# Tuning a minibinder against a DUF3783 domain

This site poses a mixed chemical problem: its strands offer backbone groups that need hydrogen-bond partners, while the surrounding helices and loops set greasy side chains beside charged ones. A binder has to cover the nonpolar surface without stranding the polar groups. The target is a DUF3783 domain-containing protein from Lachnospiraceae, possibly just one domain of it, and the binder has 93 residues.

Target sequence: MRETILLFNFSDGDRKKKLLRALLPLRMKVKEIAVEEYGKPLGDLAGIKGFSMNGEESFSGEGRMTLGELSGEMLVMAGLSENQVDQVLKALRRAGLDIPYKAVLTAANQNWNVWELFQEIKKEHETMAGINVK

Starting binder: NEYDLIITIKPEKTYYGKSGAIYEEFTLTATHKGKEVARGRYLASTPEAAVAAFLRDGKELFKELIHKKGIKAVLKSPSKSLKEFFLEQVKKL

Structure prediction before any mutation:
């Protein structure tokens, strides 16, 4: 149960350095996930106990996406409280880091691989992230 | 400077979508000479998206104040990147 931040597709060295410095005071585990691991379930990547022992997937060629096809940076938060999520968001705002694809690990999405999560966030953004609530 | 158009942005609440995606609700206000001239609340994945939406909603007002009347617009933020984004959006009005 260690608070963990997963990083995907942070290829800009200056932005990555800025992000890592912004997160440092929060004392959370930060894992950069290589594109070769994008086919693995997010729960496995986050190190959720008991998940990978029962959820091993068959290995077919079409199940592996290796091209770095994310169109943007993605950040996933696992094992954080709501207050800790707010602390991360505050750190990103202070650092001026525009990272539109951010998520928390859930019971549902822990079974998805990285590409599946990214696509679901993109689809959801088309209906959610432009709504004026007042 | 109290004669500037001062824009502020404040995060209010965090929301989680069905995907697990994180959104924030932001309140933006515009103040001129100590009076609020515009206000909006936006659900967005980034403060940049909220700023863009605010400027779009108030486009006529902001064109009048900034471009026609020459009032200087300033976004109050500790983020240099967000302030730069704001200025680029203002140029597009």
């Amino acid at each position: 149960m260690r608070e963990t931040i997963l990083l995907f597709n942070f290829s800009d060295g200056d932005r990555k350095k800025k992000l890592l410095r912004a997160l440092l005071p929060l004392r959370m585990k930060v894992k950069e996930i290589a594109v070769e691991e994008y086919g693995k379930p997010l729960g496995d990547l986050a190190g959720i106990k008991g998940f990978s022992m029962n959820g091993e997937e068959s290995f077919s060629g079409e199940g592996r996406m290796t091209l770095g096809e994310l169109s943007g940076e993605m950040l996933v938060m696992a094992g954080l409280s709501e207050n800790q999520v707010d602390q991360v968001l505050k750190a990103l705002r202070r650092a001026g880091l525009d990272i539109p694809y951010k998520a928390v690990l859930t019971a549902a999405n822990q079974n998805w691989n990285v590409w599946e999560l990214f696509q679901e966030i993109k689809k959801e953004h088309e209906t959610m992230a432009g709504i004026n609530v007042k | 400077n109290e004669y500037d158009l001062i824009i502020t942005i404040k995060p209010e609440k965090t929301y989680y979508g069905k995907s697990g995606a994180i959104y924030e609700e932001f309140t933006l206000t515009a103040t001129h000479k100590g009076k609020e001239v515009a206000r909006g609340r936006y659900l967005a994945s980034t403060p940049e998206a909220a700023v863009a939406a605010f400027l779009r909603d108030g486009k006529e007002l902001f064109k009048e104040l900034i471009h026609k009347k020459g009032i200087k617009a300033v976004l109050k933020s500790p983020s240099k990147s967000l302030k730069e984004f704001f200025l680029e959006q203002v140029k597009k009005l």

All structures and binding effects here are computational predictions, with no experimental measurements behind them. Each trial mutates the binder and is compared with the parent sequence, meaning the best design so far.

## Trial 1: tyrosine in place of Lys18

The modelled interface is essentially unchanged. This loop residue keeps its backbone hydrogen bond to target Glu124, while the ring adds packing there and both packs against and hydrogen-bonds to target Glu120. Binder Ser19 loses its backbone bond to Glu124, which may offset the gain. Lysine stays.

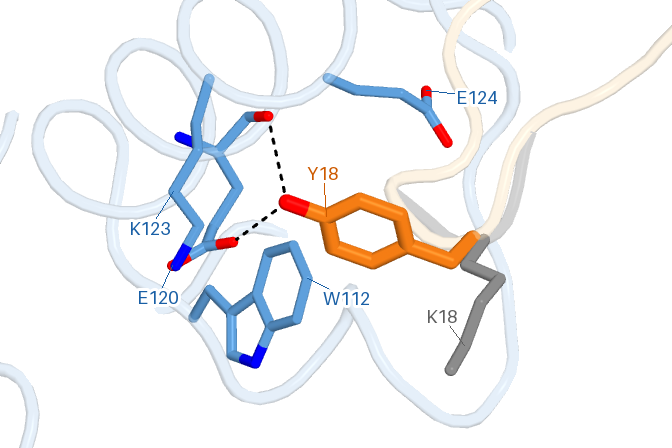
Tyrosine in place of Lys18 near Trp112, Glu120 and Glu124, with the old side chain gray, the new one orange and target residues blue. Here and below, any dashes link polar atoms that lie close in one sampled model; the text goes by what most predictions agree on, which may be fewer bonds.

## Trial 2: lysine in place of Glu24

The modelled interface deteriorates sharply. Glu24, on the second strand, lies against target Leu89 and forms a salt bridge with target Arg93. Lysine gives up both and pairs with target Asp86 instead. The new bridge is apparently a poor substitute, perhaps because it brings a positive charge near the arginine.

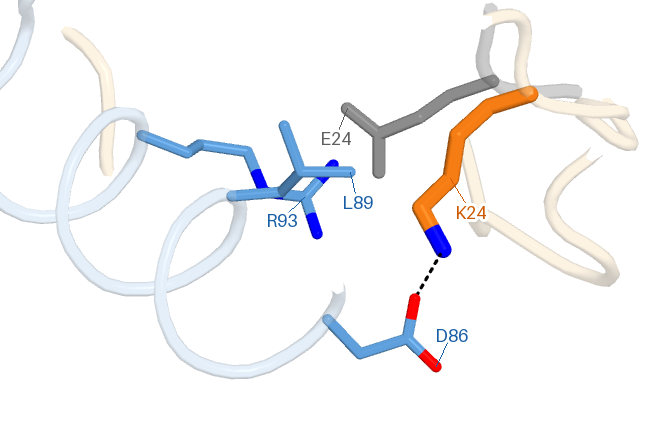
Lysine in place of Glu24, with target Asp86, Leu89 and Arg93.

## Trial 3: valine in place of Arg41

The modelled interface holds steady. Both residues pair the third strand's backbone with target Val133, and valine adds packing on Val133 and Lys134. The backbone bond seems to matter more than the side chain, and the parent sequence keeps arginine.

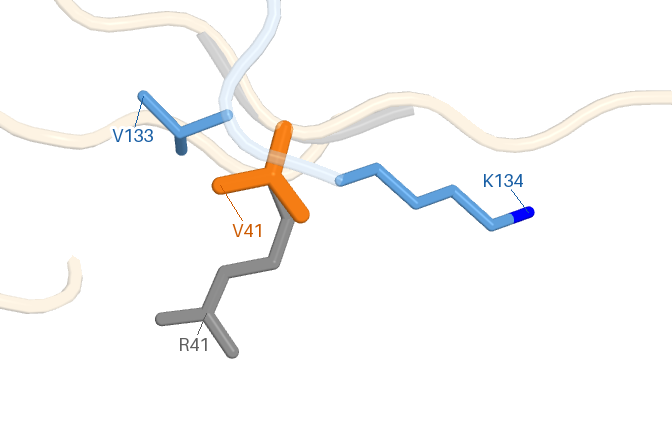
Valine in place of Arg41, with target Val133 and Lys134.

## Trial 4: tyrosine in place of Glu24, aspartate in place of Glu48

Together these cause a large deterioration in the modelled interface. Tyrosine still touches target Leu89 but cannot form the salt bridge to Arg93. On the first helix, aspartate leaves a negative charge beside target Asp98 and loses the packing there. The lost bridge echoes trial 2, though neither mutation is tested alone.

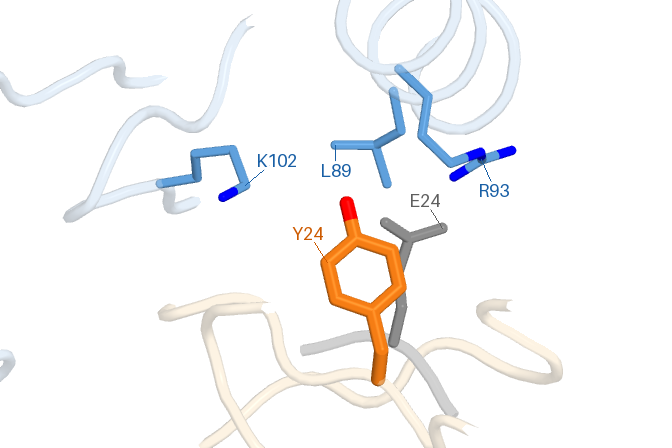
Tyrosine in place of Glu24, with target Leu89, Arg93 and Lys102.

## Trial 5: isoleucine in place of Gly20

Here the modelled interface deteriorates severely. The second strand keeps its backbone bond to target Val104, and isoleucine adds contact with Val104 and Thr106, while binder Tyr16 leaves target Val85. A branched side chain may crowd a spot where glycine lets the backbones approach closely.

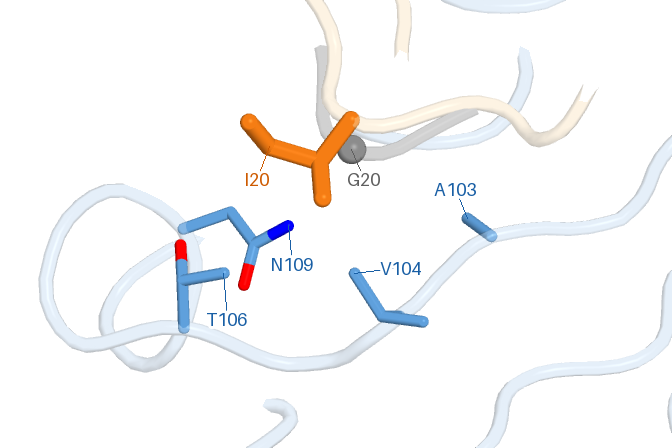
Isoleucine in place of Gly20, with target Val104, Thr106 and Asn109.

## Trial 6: serine in place of Leu43

The modelled interface deteriorates. Leu43 pairs the third strand's backbone with target Ile131; serine loses that bond and touches target Val133 instead. Leucine probably helps hold the strand in position for pairing.

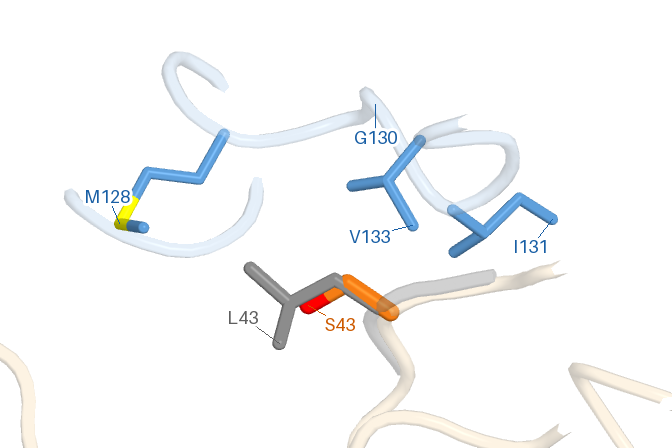
Serine in place of Leu43, with target Met128, Ile131 and Val133.

## Trial 7: leucine in place of Ala44

There is no real change in the modelled interface. Neither side chain at this third-strand position makes lasting contact with the target, so the added bulk has little to act on. Alanine stays.

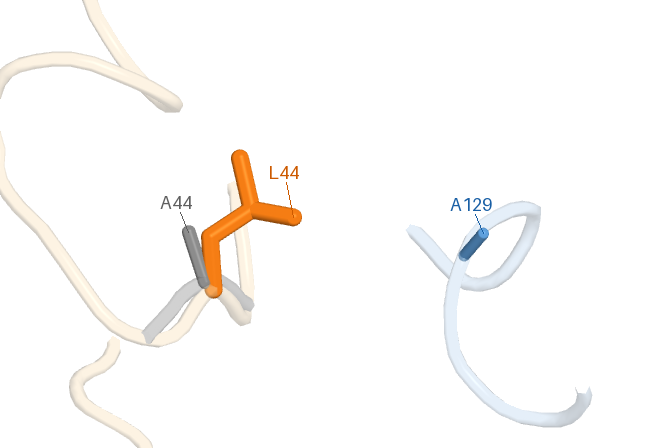
Leucine in place of Ala44, with target Ala129.

## Trial 8: proline in place of Ile22

With proline, the modelled interface deteriorates. Ile22 reaches from the second strand to target Met77, Leu89, Lys102, Ala103 and Val104, and pairs with the Lys102 backbone. Proline, which has no amide hydrogen to donate, loses that bond along with the Ala103 and Val104 contacts. Both losses plausibly contribute.

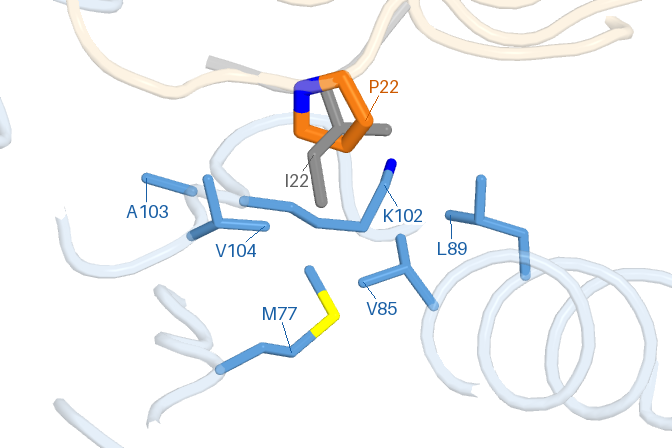
Proline in place of Ile22, with target Met77, Leu89, Lys102 and Val104.

## Trial 9: isoleucine in place of Thr14

The modelled interface improves. Threonine, on the first strand, hydrogen-bonds to target Asp86; isoleucine instead rests against Val85, Asp86 and Leu89. Covering this largely hydrophobic helix face seems worth more than an exposed polar bond, and isoleucine retains the branching that suits a strand. Ile14 joins the parent sequence.

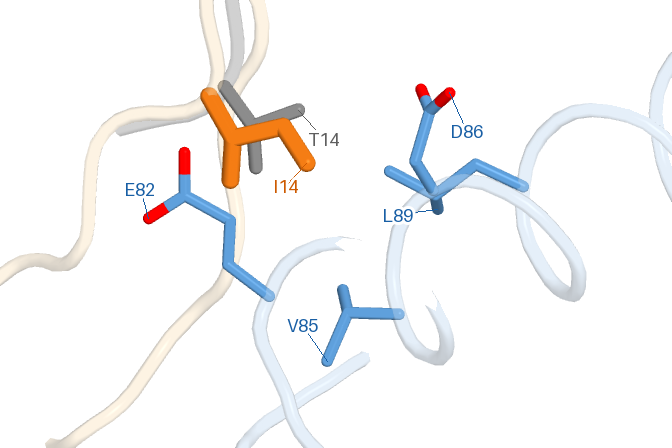
Isoleucine in place of Thr14, with target Val85, Asp86 and Leu89.

## Trial 10: lysine in place of Glu48

Reversing this charge improves the modelled interface. Glutamate sits against target Asp98, pressing like charges together. Lysine keeps the contact and removes the repulsion, the likely source of the gain, although no salt bridge appears at this stage. Lys48 is carried forward.

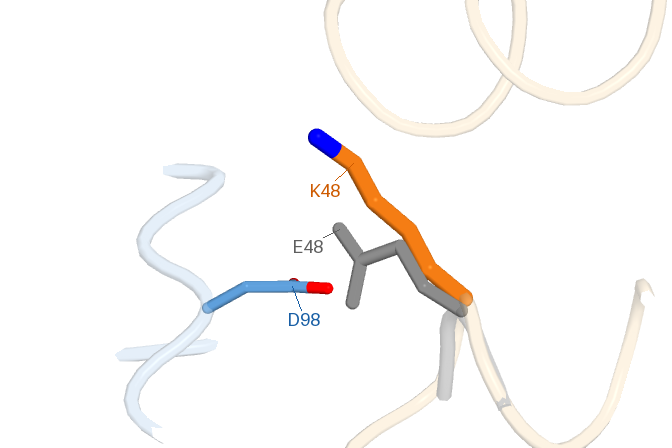
Lysine in place of Glu48, with target Asp98.

## Trial 11: tyrosine in place of Ala21, lysine in place of Arg41

The pair leaves the modelled interface about level. Alanine, on the second strand, touches only target Ile121, whereas tyrosine also reaches Glu124, His125 and Met128 and hydrogen-bonds to the histidine. Lysine preserves the contacts with target Val133. Binder Tyr23 loses its bond to Glu124, so the new ring may partly displace existing interactions. Neither mutation is kept.

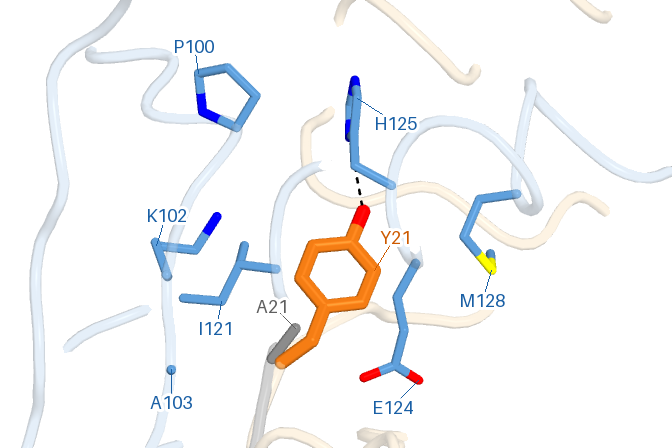
Tyrosine in place of Ala21, with target Ile121, Glu124, His125 and Met128.

## Trial 12: methionine in place of Ile22

This swap makes the modelled interface deteriorate. Methionine retains all of isoleucine's contacts and adds target Val85, so those contacts do not explain the result. Taken with the proline trial, it suggests that isoleucine's compact, branched shape matters beyond simple hydrophobicity.

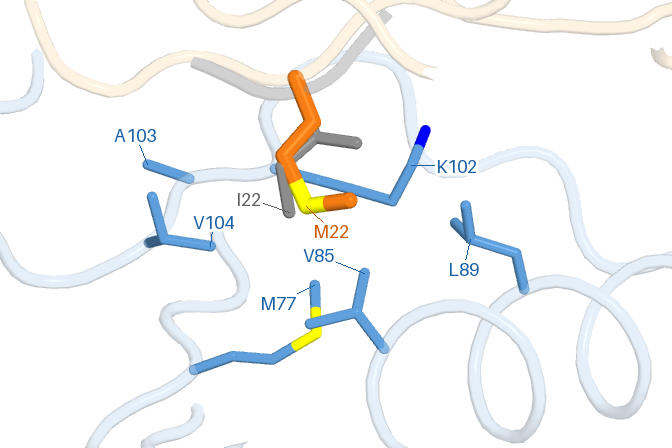
Methionine in place of Ile22, with target Met77, Val85, Leu89 and Val104.

## Trial 13: tyrosine in place of Thr46, proline in place of Arg56

A steep deterioration of the modelled interface follows. In the loop, tyrosine stays bonded to target Asp98 and gains a backbone bond to Lys102, but leaves Pro100. Proline removes the arginine's hydrogen bond to the target Gly130 backbone and may distort the first helix. Binder Arg41 also loses its pairing with target Val133. Either mutation could be responsible.

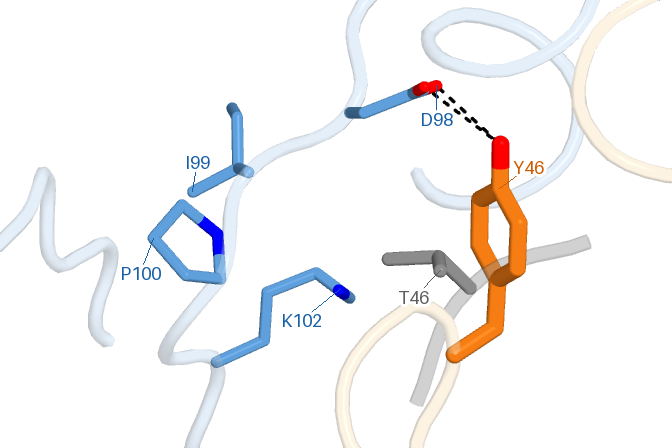
Tyrosine in place of Thr46, with target Asp98, Pro100 and Lys102.

## Trial 14: phenylalanine in place of Ser79

The modelled interface deteriorates. This loop serine only grazes target Arg93 and Gly96. Phenylalanine lies against Arg93 and Arg94, while binder Pro11 loses its contact with Arg93. The ring may disturb an arginine that already has useful partners.

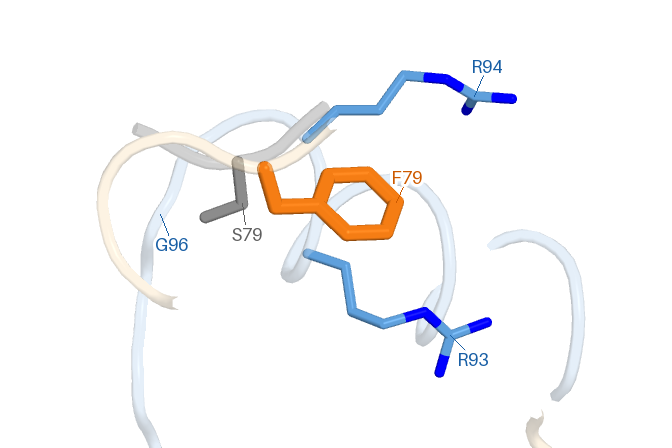
Phenylalanine in place of Ser79, with target Arg93, Arg94 and Gly96.

## Trial 15: serine in place of Ala21, glutamate in place of Ala49

With both mutations, the modelled interface improves. Serine keeps the contact with target Ile121 and adds a hydrogen bond to Glu124. On the first helix, where alanine has no steady partner, glutamate packs against target His125 and hydrogen-bonds to it. Both suit the polar groups of this target helix, but their contributions cannot be separated. Both enter the parent sequence.

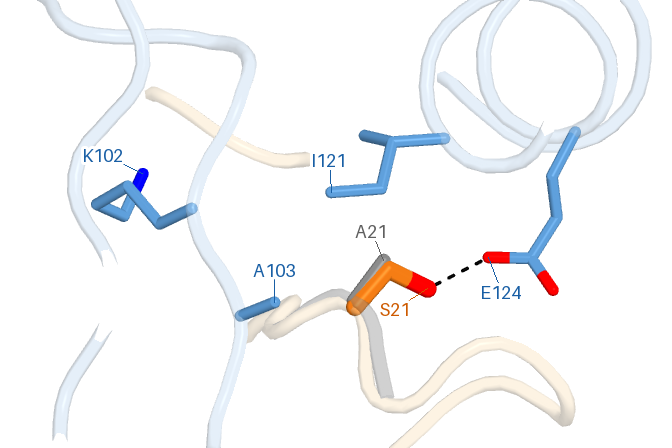
Serine in place of Ala21, with target Ile121 and Glu124.

## Trial 16: aspartate in place of Glu24

The modelled interface stays much the same. The shorter acid keeps the salt bridge to target Arg93, giving up contact with Leu89 but escaping the like charge of Asp86. Alongside the lysine and tyrosine variants, this points to negative charge as the key feature. Glutamate stays.

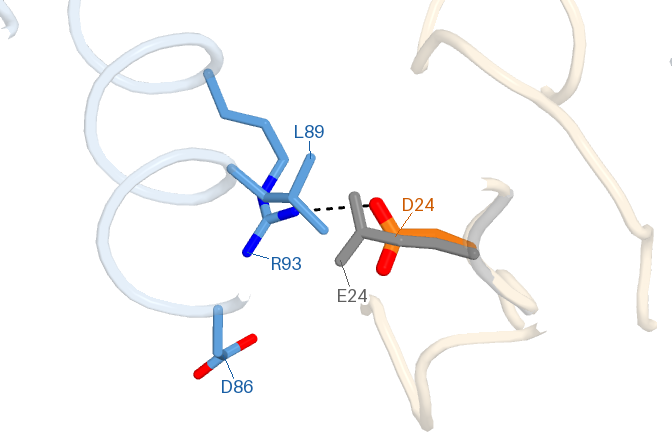
Aspartate in place of Glu24, with target Asp86, Leu89 and Arg93.

## Trial 17: asparagine in place of Ser79

Little changes in the modelled interface. Like serine, asparagine just brushes target Arg93 and Gly96, so a modest polar side chain seems tolerated where phenylalanine is not. Serine is retained.

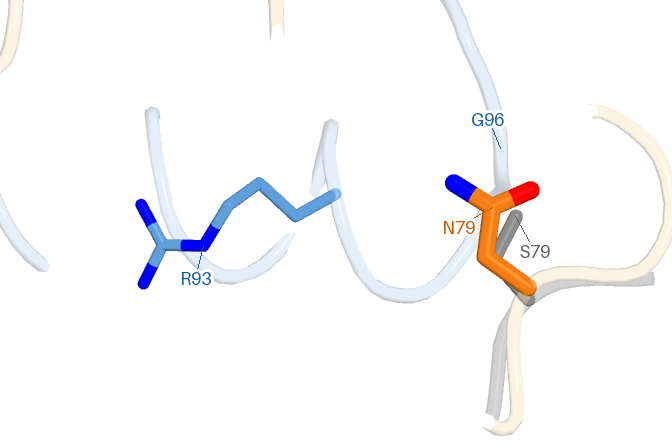
Asparagine in place of Ser79, with target Arg93 and Gly96.

## The resulting design

The best design comes from trial 15 and carries Ile14, Ser21, Lys48 and Glu49. Its modelled interface is confidently predicted and greatly improved over the start, and Lys48 now forms a salt bridge with target Asp98.

Final binder: NEYDLIITIKPEKIYYGKSGSIYEEFTLTATHKGKEVARGRYLASTPKEAVAAFLRDGKELFKELIHKKGIKAVLKSPSKSLKEFFLEQVKKL

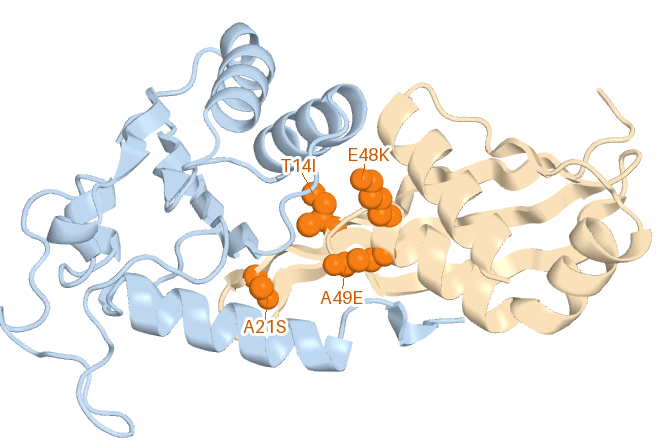
The final complex, with the target pale blue, the binder pale orange and side chains that differ from the start as orange spheres.

## What this target wants from a binder

The predictions favor preserving backbone pairing on two binder strands: Gly20 and Ile22 with target Val104 and Lys102, and Arg41 and Leu43 with target Val133 and Ile131. Position 20 does better as glycine and 43 as leucine, while 41 accepts other side chains. Isoleucine is preferred at 14 and 22, around target Leu89.

For charge, the models favor an acid at binder position 24 facing target Arg93, and lysine at 48 facing target Asp98. Serine at 21 and glutamate at 49 are favored as a pair, bonding to target Glu124 and His125.

The predictions argue against removing the acid at 24, adding bulk at 20, putting proline or methionine at 22, or placing phenylalanine at 79. Extra contacts alone are a poor guide, since several larger side chains touch more of this target with no predicted benefit.